The target was MMP0657, a UPF0237 protein from Methanococcus maripaludis. Its site spread across several strands, the loops beside them and a helical stretch near the end of the chain.

The target's sequence was: MENVVITVVGVDKPGIVAEVTKVLAQNSANIVDIRQTIMEDLFTMIMLVDISKISSDFSELNVALEKLGSEIGVKINVQHENIFKYMHRI

The starting design was a two-helix minibinder of 63 residues: PSIEELKQQIKNYKEMIEHLEEIVKEWKRKEKSPSAAERLIEVFREHVEILKEALAEAEAAAQ

The two are predicted to dock like this:
Amino acid sequence: MENVVITVVGVDKPGIVAEVTKVLAQNSANIVDIRQTIMEDLFTMIMLVDISKISSDFSELNVALEKLGSEIGVKINVQHENIFKYMHRI
Amino acid sequence: PSIEELKQQIKNYKEMIEHLEEIVKEWKRKEKSPSAAERLIEVFREHVEILKEALAEAEAAAQ
Repeated sequence: MENVVITVVGVDKPGIVAEVTKVLAQNSANIVDIRQTIMEDLFTMIMLVDISKISSDFSELNVALEKLGSEIGVKINVQHENIFKYMHRI
Repeated sequence: PSIEELKQQIKNYKEMIEHLEEIVKEWKRKEKSPSAAERLIEVFREHVEILKEALAEAEAAAQ
């Protein structure tokens, strides 16, 4: 199983989750877990996504999400799960 | 994680910080509290430092 962590940050607006999940579905990526927080107007979301069966590859998925972020005015980062776990160890 | 992955993640976190800094600037101009964005900037700066340490270790191991 190959997981990535997707981080989305920006000014809150309708449709951010829907647009991100649409791109994931178009690439056959499976969402494992979602955590989102809205503090005042700030939107923050972290997603755990299984990419083991994606129709494309990590690089193409990353480009698609980066393009989406630019279009809707948020920043989207995709990282392999092992990097995420490293950053959050104590 | 590869050296290339670590470099890309540092760049991406810096871009997220820059985006949040623009949000902070705009919210201050509108007299809105920027505290949520400022706290997230601090978290992401810590992530950048951790990634820089990981990058330095990976580069040393490759020599």

None of these binders was made or tested, so every structure and outcome here is a prediction. In each trial, a script swapped residues in the binder, working from the best design so far.

The first trial combined p.His19Phe, p.Lys30Asn and p.His47Phe. In the binder's first helix, His19 lay against target Lys75 and Lys30 had no lasting partner; in its second, His47 touched target Met87. Computed binding hardly moved. Phe19 added target Val9, Gly10, Gly73 and Val74 to its neighbours, and Phe47 reached target His88, but the extra contacts brought no net benefit and the set was dropped.

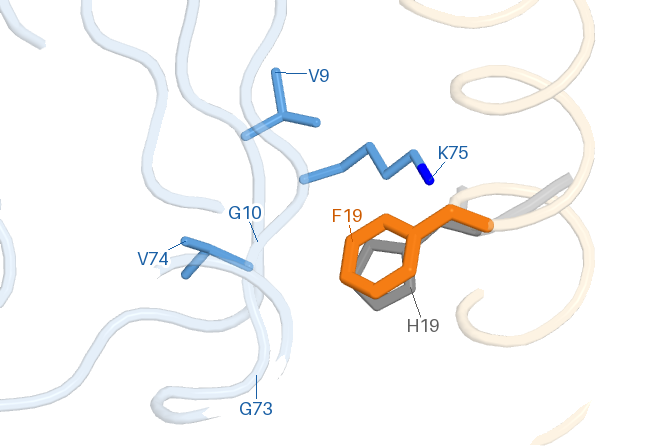
The p.His19Phe swap, with the old side chain gray, the new one orange, and target Val9, Gly10, Gly73, Val74 and Lys75 blue. The close-ups each come from a single predicted structure, whose polar contacts are dashed; the text follows the consensus of the predictions, so the two can differ.

The second trial made p.His19Phe alone, again replacing the histidine beside target Lys75. This design was predicted to bind more tightly and became the best design so far. The ring covered target Val9, Gly10, Val74 and Lys75, where valines and a glycine probably offered a good bed for a flat, nonpolar group. That suggested the two accompanying swaps, singly or together, had cancelled its benefit earlier.

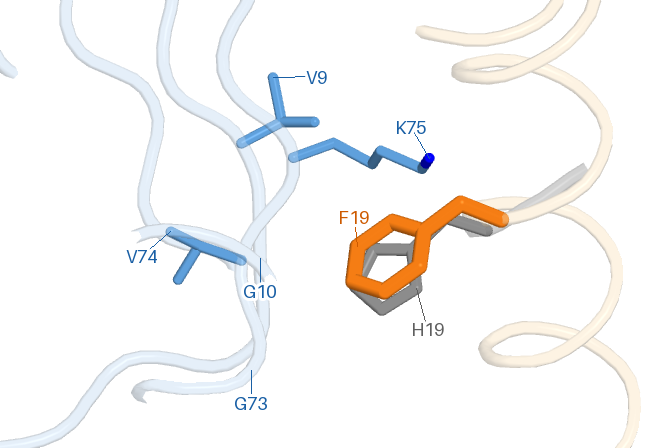
The p.His19Phe swap beside target Val9, Gly10, Gly73, Val74 and Lys75.

Next came p.Asn12His and p.Tyr13Ser in the first helix. Binder Asn12 had hydrogen-bonded to target Asn77, while Tyr13 bonded to target Gln79 and leaned on target Met87. The modelled interaction got far weaker. His12 turned to target Asn62 and Glu66, and Ser13 bonded to target Asn77, but the tyrosine's contacts vanished and binder Gln9 lost bonds to the target strand. The new polar contacts apparently could not replace the old network.

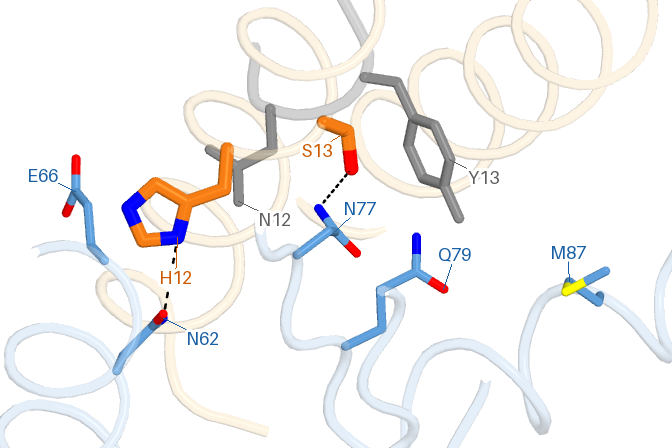
The p.Asn12His and p.Tyr13Ser swaps with target Asn62, Glu66, Asn77, Gln79 and Met87.

The fourth trial paired p.Ser33Thr, at a binder loop residue that grazed target Glu40, with p.His47Phe, at the histidine resting on target Met87. Computed binding went down. Thr33 still only brushed its neighbour and Phe47 added target His88, while binder Lys32 lost its salt bridge to target Asp41. A disturbed loop may have been the cost, though neither swap was isolated.

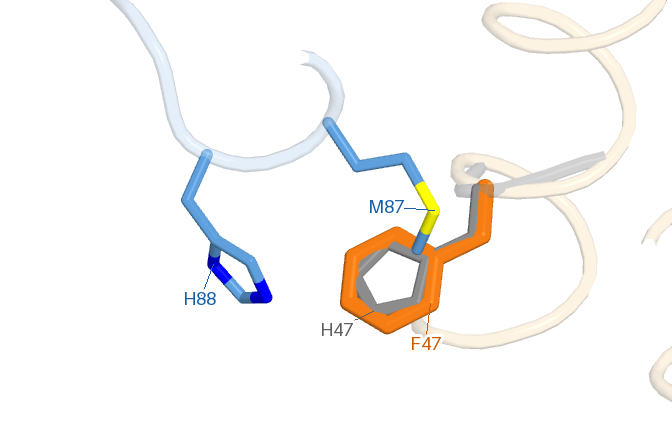
The p.His47Phe swap beside target Met87 and His88.

The same serine, just within reach of target Glu40, was then changed by p.Ser33Asn. By the model, the design was about as likely to bind as before. Asn33 hydrogen-bonded to that glutamate, but binder Ala36 lost packing against target Glu40 and Leu42, perhaps an even trade. The swap was not kept.

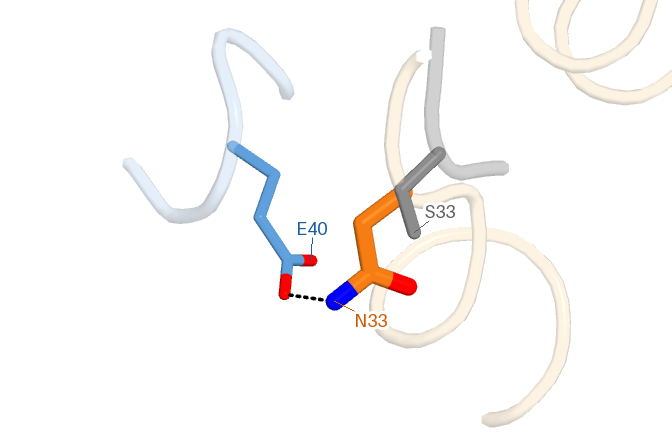
The p.Ser33Asn swap beside target Glu40.

The sixth trial brought p.Lys14Glu, p.His47Tyr and p.Glu59Lys. Of the old binder residues, only His47 had a steady partner, target Met87. The set was expected neither to help nor to hurt, and was left behind. Tyr47 kept that contact and hydrogen-bonded to target His88, but losses elsewhere, including binder Ile50's contact with target Met87, may have offset this.

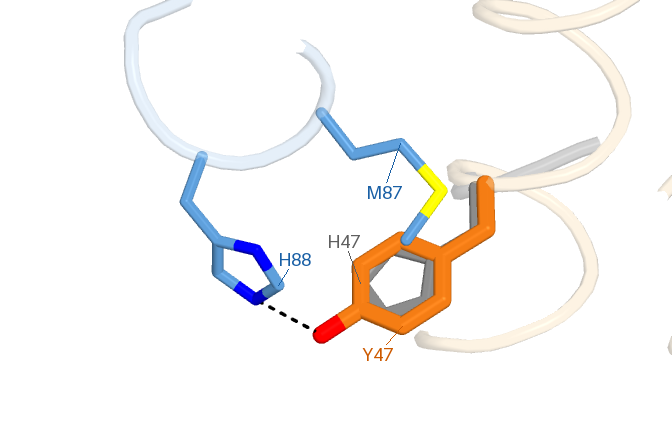
The p.His47Tyr swap beside target Met87 and His88.

Then came p.Trp27Phe and p.Phe44Tyr. Binder Trp27, in the first helix, had lain across target Glu40, Asp41 and Leu42, and Phe44, in the second, had touched target Val9. The modelled interaction got stronger, and both swaps joined Phe19 in the best design so far. Phe27 sat against target Val11 and Asp41, while Tyr44 only skimmed target Thr7 and Val9. Binder Met16 gained contact with those last two, and binder Ile23 with target Gly10. Together the swaps may have let the first helix settle more snugly onto the strands.

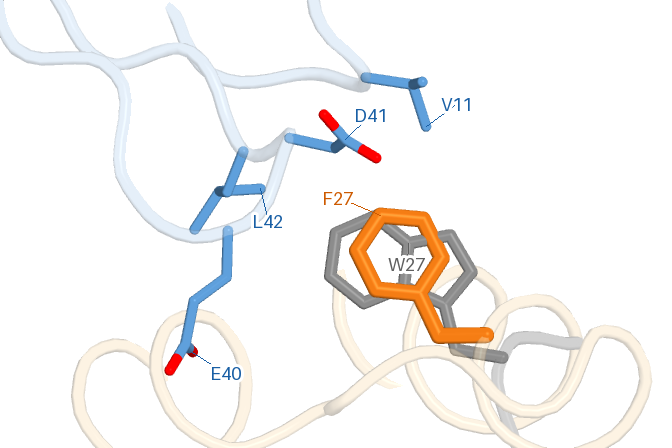
The p.Trp27Phe swap among target Val11, Glu40, Asp41 and Leu42.

The eighth trial made p.Phe19Tyr and p.Ile23Phe. Binder Phe19 had covered target Val9, Gly10, Val74 and Lys75, and Ile23, a turn along, had met target Gly10, Val11 and Leu42. By the model, this design was far less likely to bind. It could not be placed reliably on the target, so its contacts were unknown. Crowding by two enlarged side chains was one possible cause.

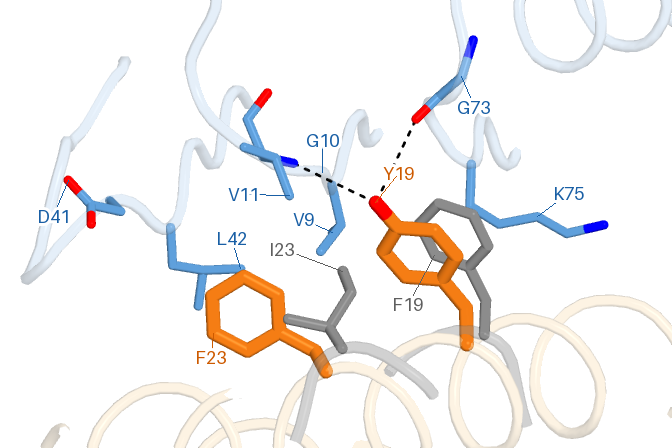
The p.Phe19Tyr and p.Ile23Phe swaps with target Val9, Gly10, Val11, Asp41, Leu42, Gly73 and Lys75.

The swaps p.Glu15Asp and p.His47Ile followed, where binder Glu15 had formed a salt bridge with target Lys75 and His47 had touched target Met87. Computed binding went down sharply. Ile47 still met the methionine, but Asp15 scarcely reached the lysine, and binder Glu5 and Gln9 lost hydrogen bonds. Aspartate has the same charge on a shorter arm, so reach may have mattered, although the isoleucine could have shared the blame.

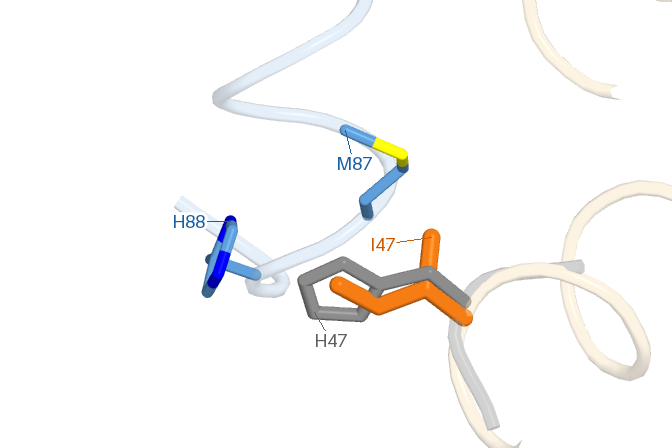
The p.His47Ile swap beside target Met87 and His88.

The tenth trial was p.Gln9Thr. This first-helix glutamine had hydrogen-bonded to target Asn77, Gln79 and the Val78 backbone, and touched target Ile83. Predicted binding stayed about level, and the glutamine remained. Thr9 held only the isoleucine contact, but binder Pro1 found target Tyr86 and binder Glu5 bonded to target Asn82. Such rearrangements may have compensated for the missing bonds.

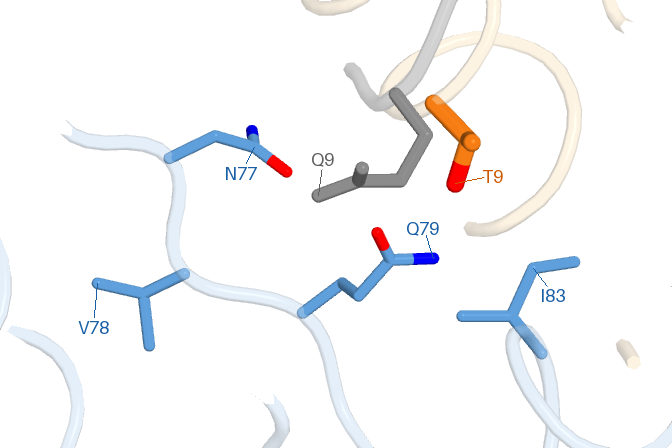
The p.Gln9Thr swap with target Asn77, Val78, Gln79 and Ile83.

Next, p.Phe27Lys replaced the binder ring lying against target Val11 and Asp41. The modelled interaction was about as strong as before, so the phenylalanine stayed. Lys27 gave up the valine and formed a salt bridge with the aspartate. At this border between nonpolar and acidic surface, charge pairing seemed able to stand in for packing.

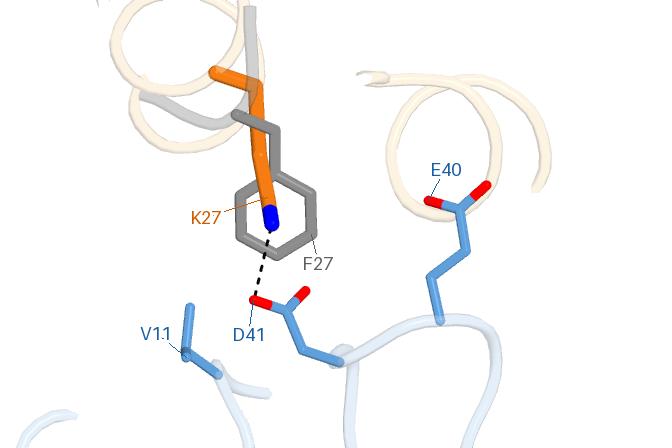
The p.Phe27Lys swap near target Val11, Glu40 and Asp41.

The twelfth trial combined p.Pro1Thr, p.Asn12Thr and p.Phe27Arg. Pro1, at the binder's tip, had touched target Ile83, Asn12 had bonded to target Asn77, and Phe27 had met target Val11 and Asp41. The combination was expected to hurt badly. No trustworthy arrangement of the complex emerged, so contacts could not explain the result or single out a swap.

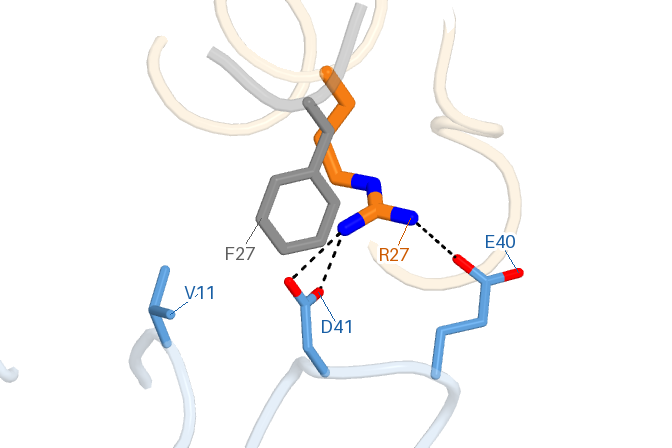
The p.Phe27Arg swap near target Val11, Glu40 and Asp41.

Along the first helix came p.Glu5Phe, p.Met16Thr and p.Phe27His. Binder Glu5 had bonded to target His80 and touched target Ile83, Met16 had spanned target Thr7, Val9 and Asn77, and Phe27 had met target Val11 and Asp41. The design was predicted to bind much more weakly. Phe5 lay against target His80 and Asn82, Thr16 touched target Lys75 and bonded to target Asn77, and His27 bonded to target Asp41. Lost nonpolar contact with the two valines plausibly contributed.

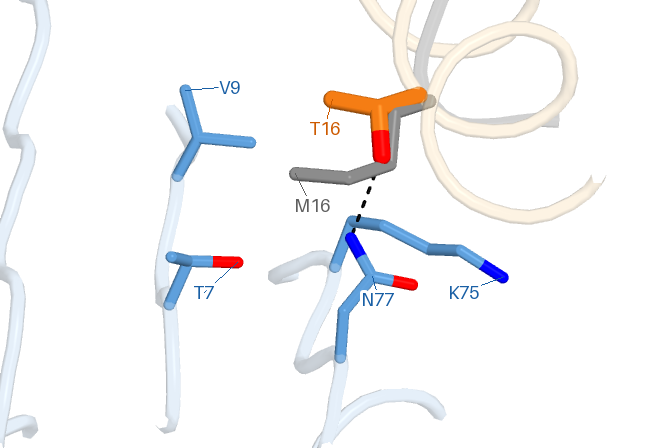
The p.Met16Thr swap with target Thr7, Val9, Lys75 and Asn77.

The fourteenth trial made p.Glu4Pro, p.Ser33Asn and p.His47Tyr. Binder Glu4, early in the first helix, had no regular partner, Ser33 grazed target Glu40, and His47 rested on target Met87. Computed binding went up slightly, and all three entered the best design so far. Pro4 made no steady contact, while Asn33 hydrogen-bonded to target Glu40 and Tyr47 to target His88. Those bonds may have helped, but each had appeared before without a gain, so no single swap earned the credit.

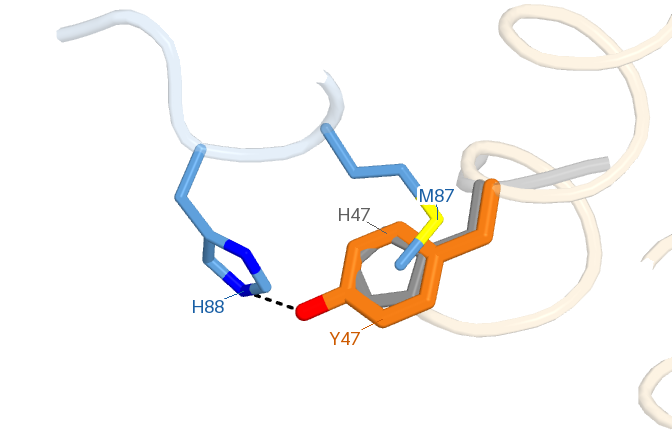
The p.His47Tyr swap with target Met87 and His88.

Then came p.Gln9Ser, p.Phe19Asp and p.Leu20Tyr. Binder Gln9 had bonded along target Asn77 to Gln79, Phe19 had covered the patch around target Val9 and Val74, and Leu20 had touched target Leu42. The modelled interaction became much weaker. The binder shifted, leaving Ser9 just brushing target Ile83, Asp19 in a salt bridge with target Lys75, and Tyr20 on target Val9. Putting a charge where the ring had covered nonpolar surface was a likely cost, though it was not tried separately.

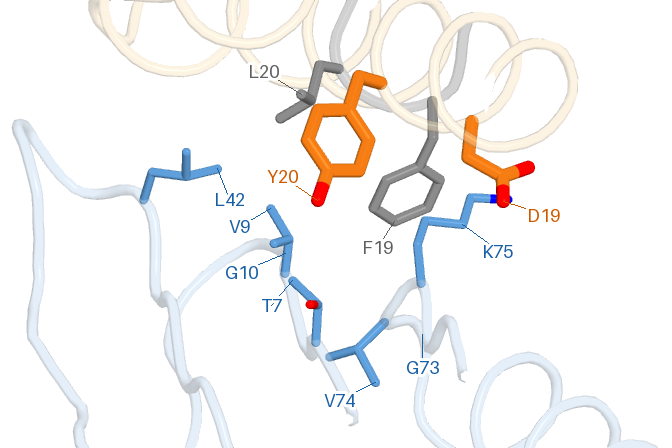
The p.Phe19Asp and p.Leu20Tyr swaps with target Thr7, Val9, Gly10, Leu42, Gly73, Val74 and Lys75.

The sixteenth trial paired p.Met16Glu with p.Tyr47Trp. Binder Met16 had lain over target Thr7, Val9 and Asn77, and Tyr47 had touched target Met87 and bonded to target His88. The model made this design far less likely to bind. Glu16 touched only target Lys75, while Trp47 met target Phe84, Met87 and His88 without the hydrogen bond. As with threonine earlier, a more polar residue at binder position 16 seemed a poor substitute for methionine, though neither was tried alone.

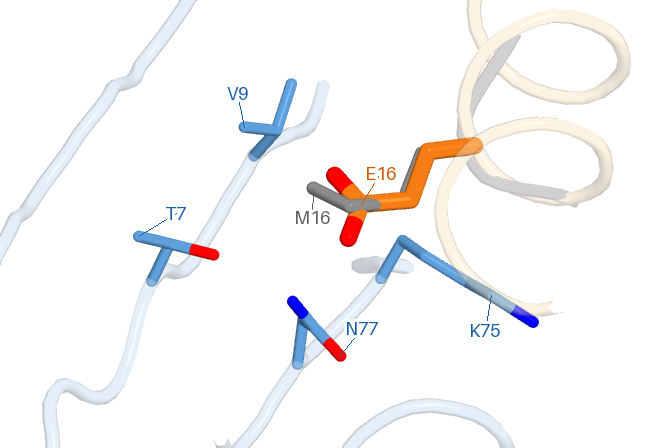
The p.Met16Glu swap with target Thr7, Val9, Lys75 and Asn77.

The seventeenth trial, p.Asn33Ser, replaced the binder loop asparagine that touched and hydrogen-bonded to target Glu40. Computed binding was essentially unchanged, and the asparagine stayed. Here Ser33 also bonded to the glutamate, suggesting that either small polar side chain could serve.

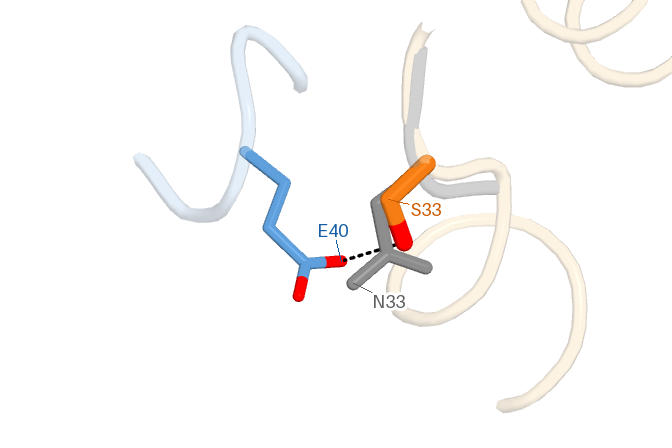
The p.Asn33Ser swap beside target Glu40.

The best design overall came from the fourteenth trial and carried p.Glu4Pro, p.His19Phe, p.Trp27Phe, p.Ser33Asn, p.Phe44Tyr and p.His47Tyr. It was predicted to bind far more tightly than the starting design, and its interface was modelled with confidence.

Its sequence was: PSIPELKQQIKNYKEMIEFLEEIVKEFKRKEKNPSAAERLIEVYREYVEILKEALAEAEAAAQ

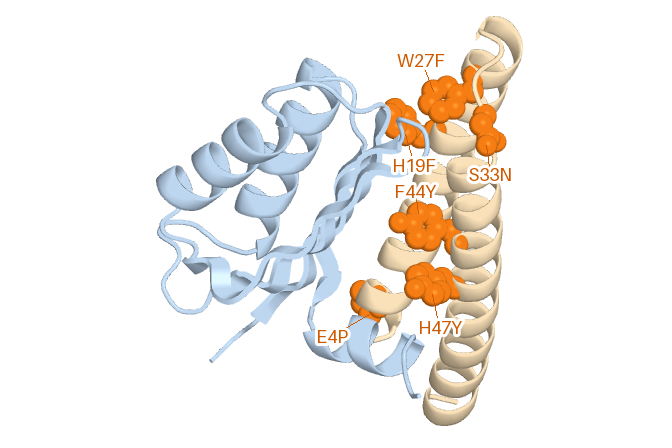
The whole final complex, with the target pale blue, the binder pale orange and the side chains that differ from the start as orange spheres.

So what did this target want from a binder? The predictions favored nonpolar cover over the surface around target Val9, Gly10, Val11 and Val74. Phenylalanine at binder position 19 had the clearest support, flanked by Met16, Leu20 and Ile23. Binder position 27 accepted phenylalanine or lysine beside target Asp41, with the phenylalanine's gain over tryptophan seen only alongside binder Tyr44.

Around that core, the favored design had polar partners: binder Asn12 and Tyr13 for target Asn77 and Gln79, binder Glu15 for target Lys75, asparagine or serine at binder position 33 for target Glu40, and binder Tyr47 for target His88. Binder Gln9, for all its hydrogen bonds, could give way to threonine.

The predictions argued against making binder position 16 polar or 19 charged, enlarging 19 and 23 together, replacing Asn12 and Tyr13 together, or shortening Glu15, although each of these warnings came from combined swaps. Time and again, a new contact brought no predicted gain when contacts elsewhere gave way.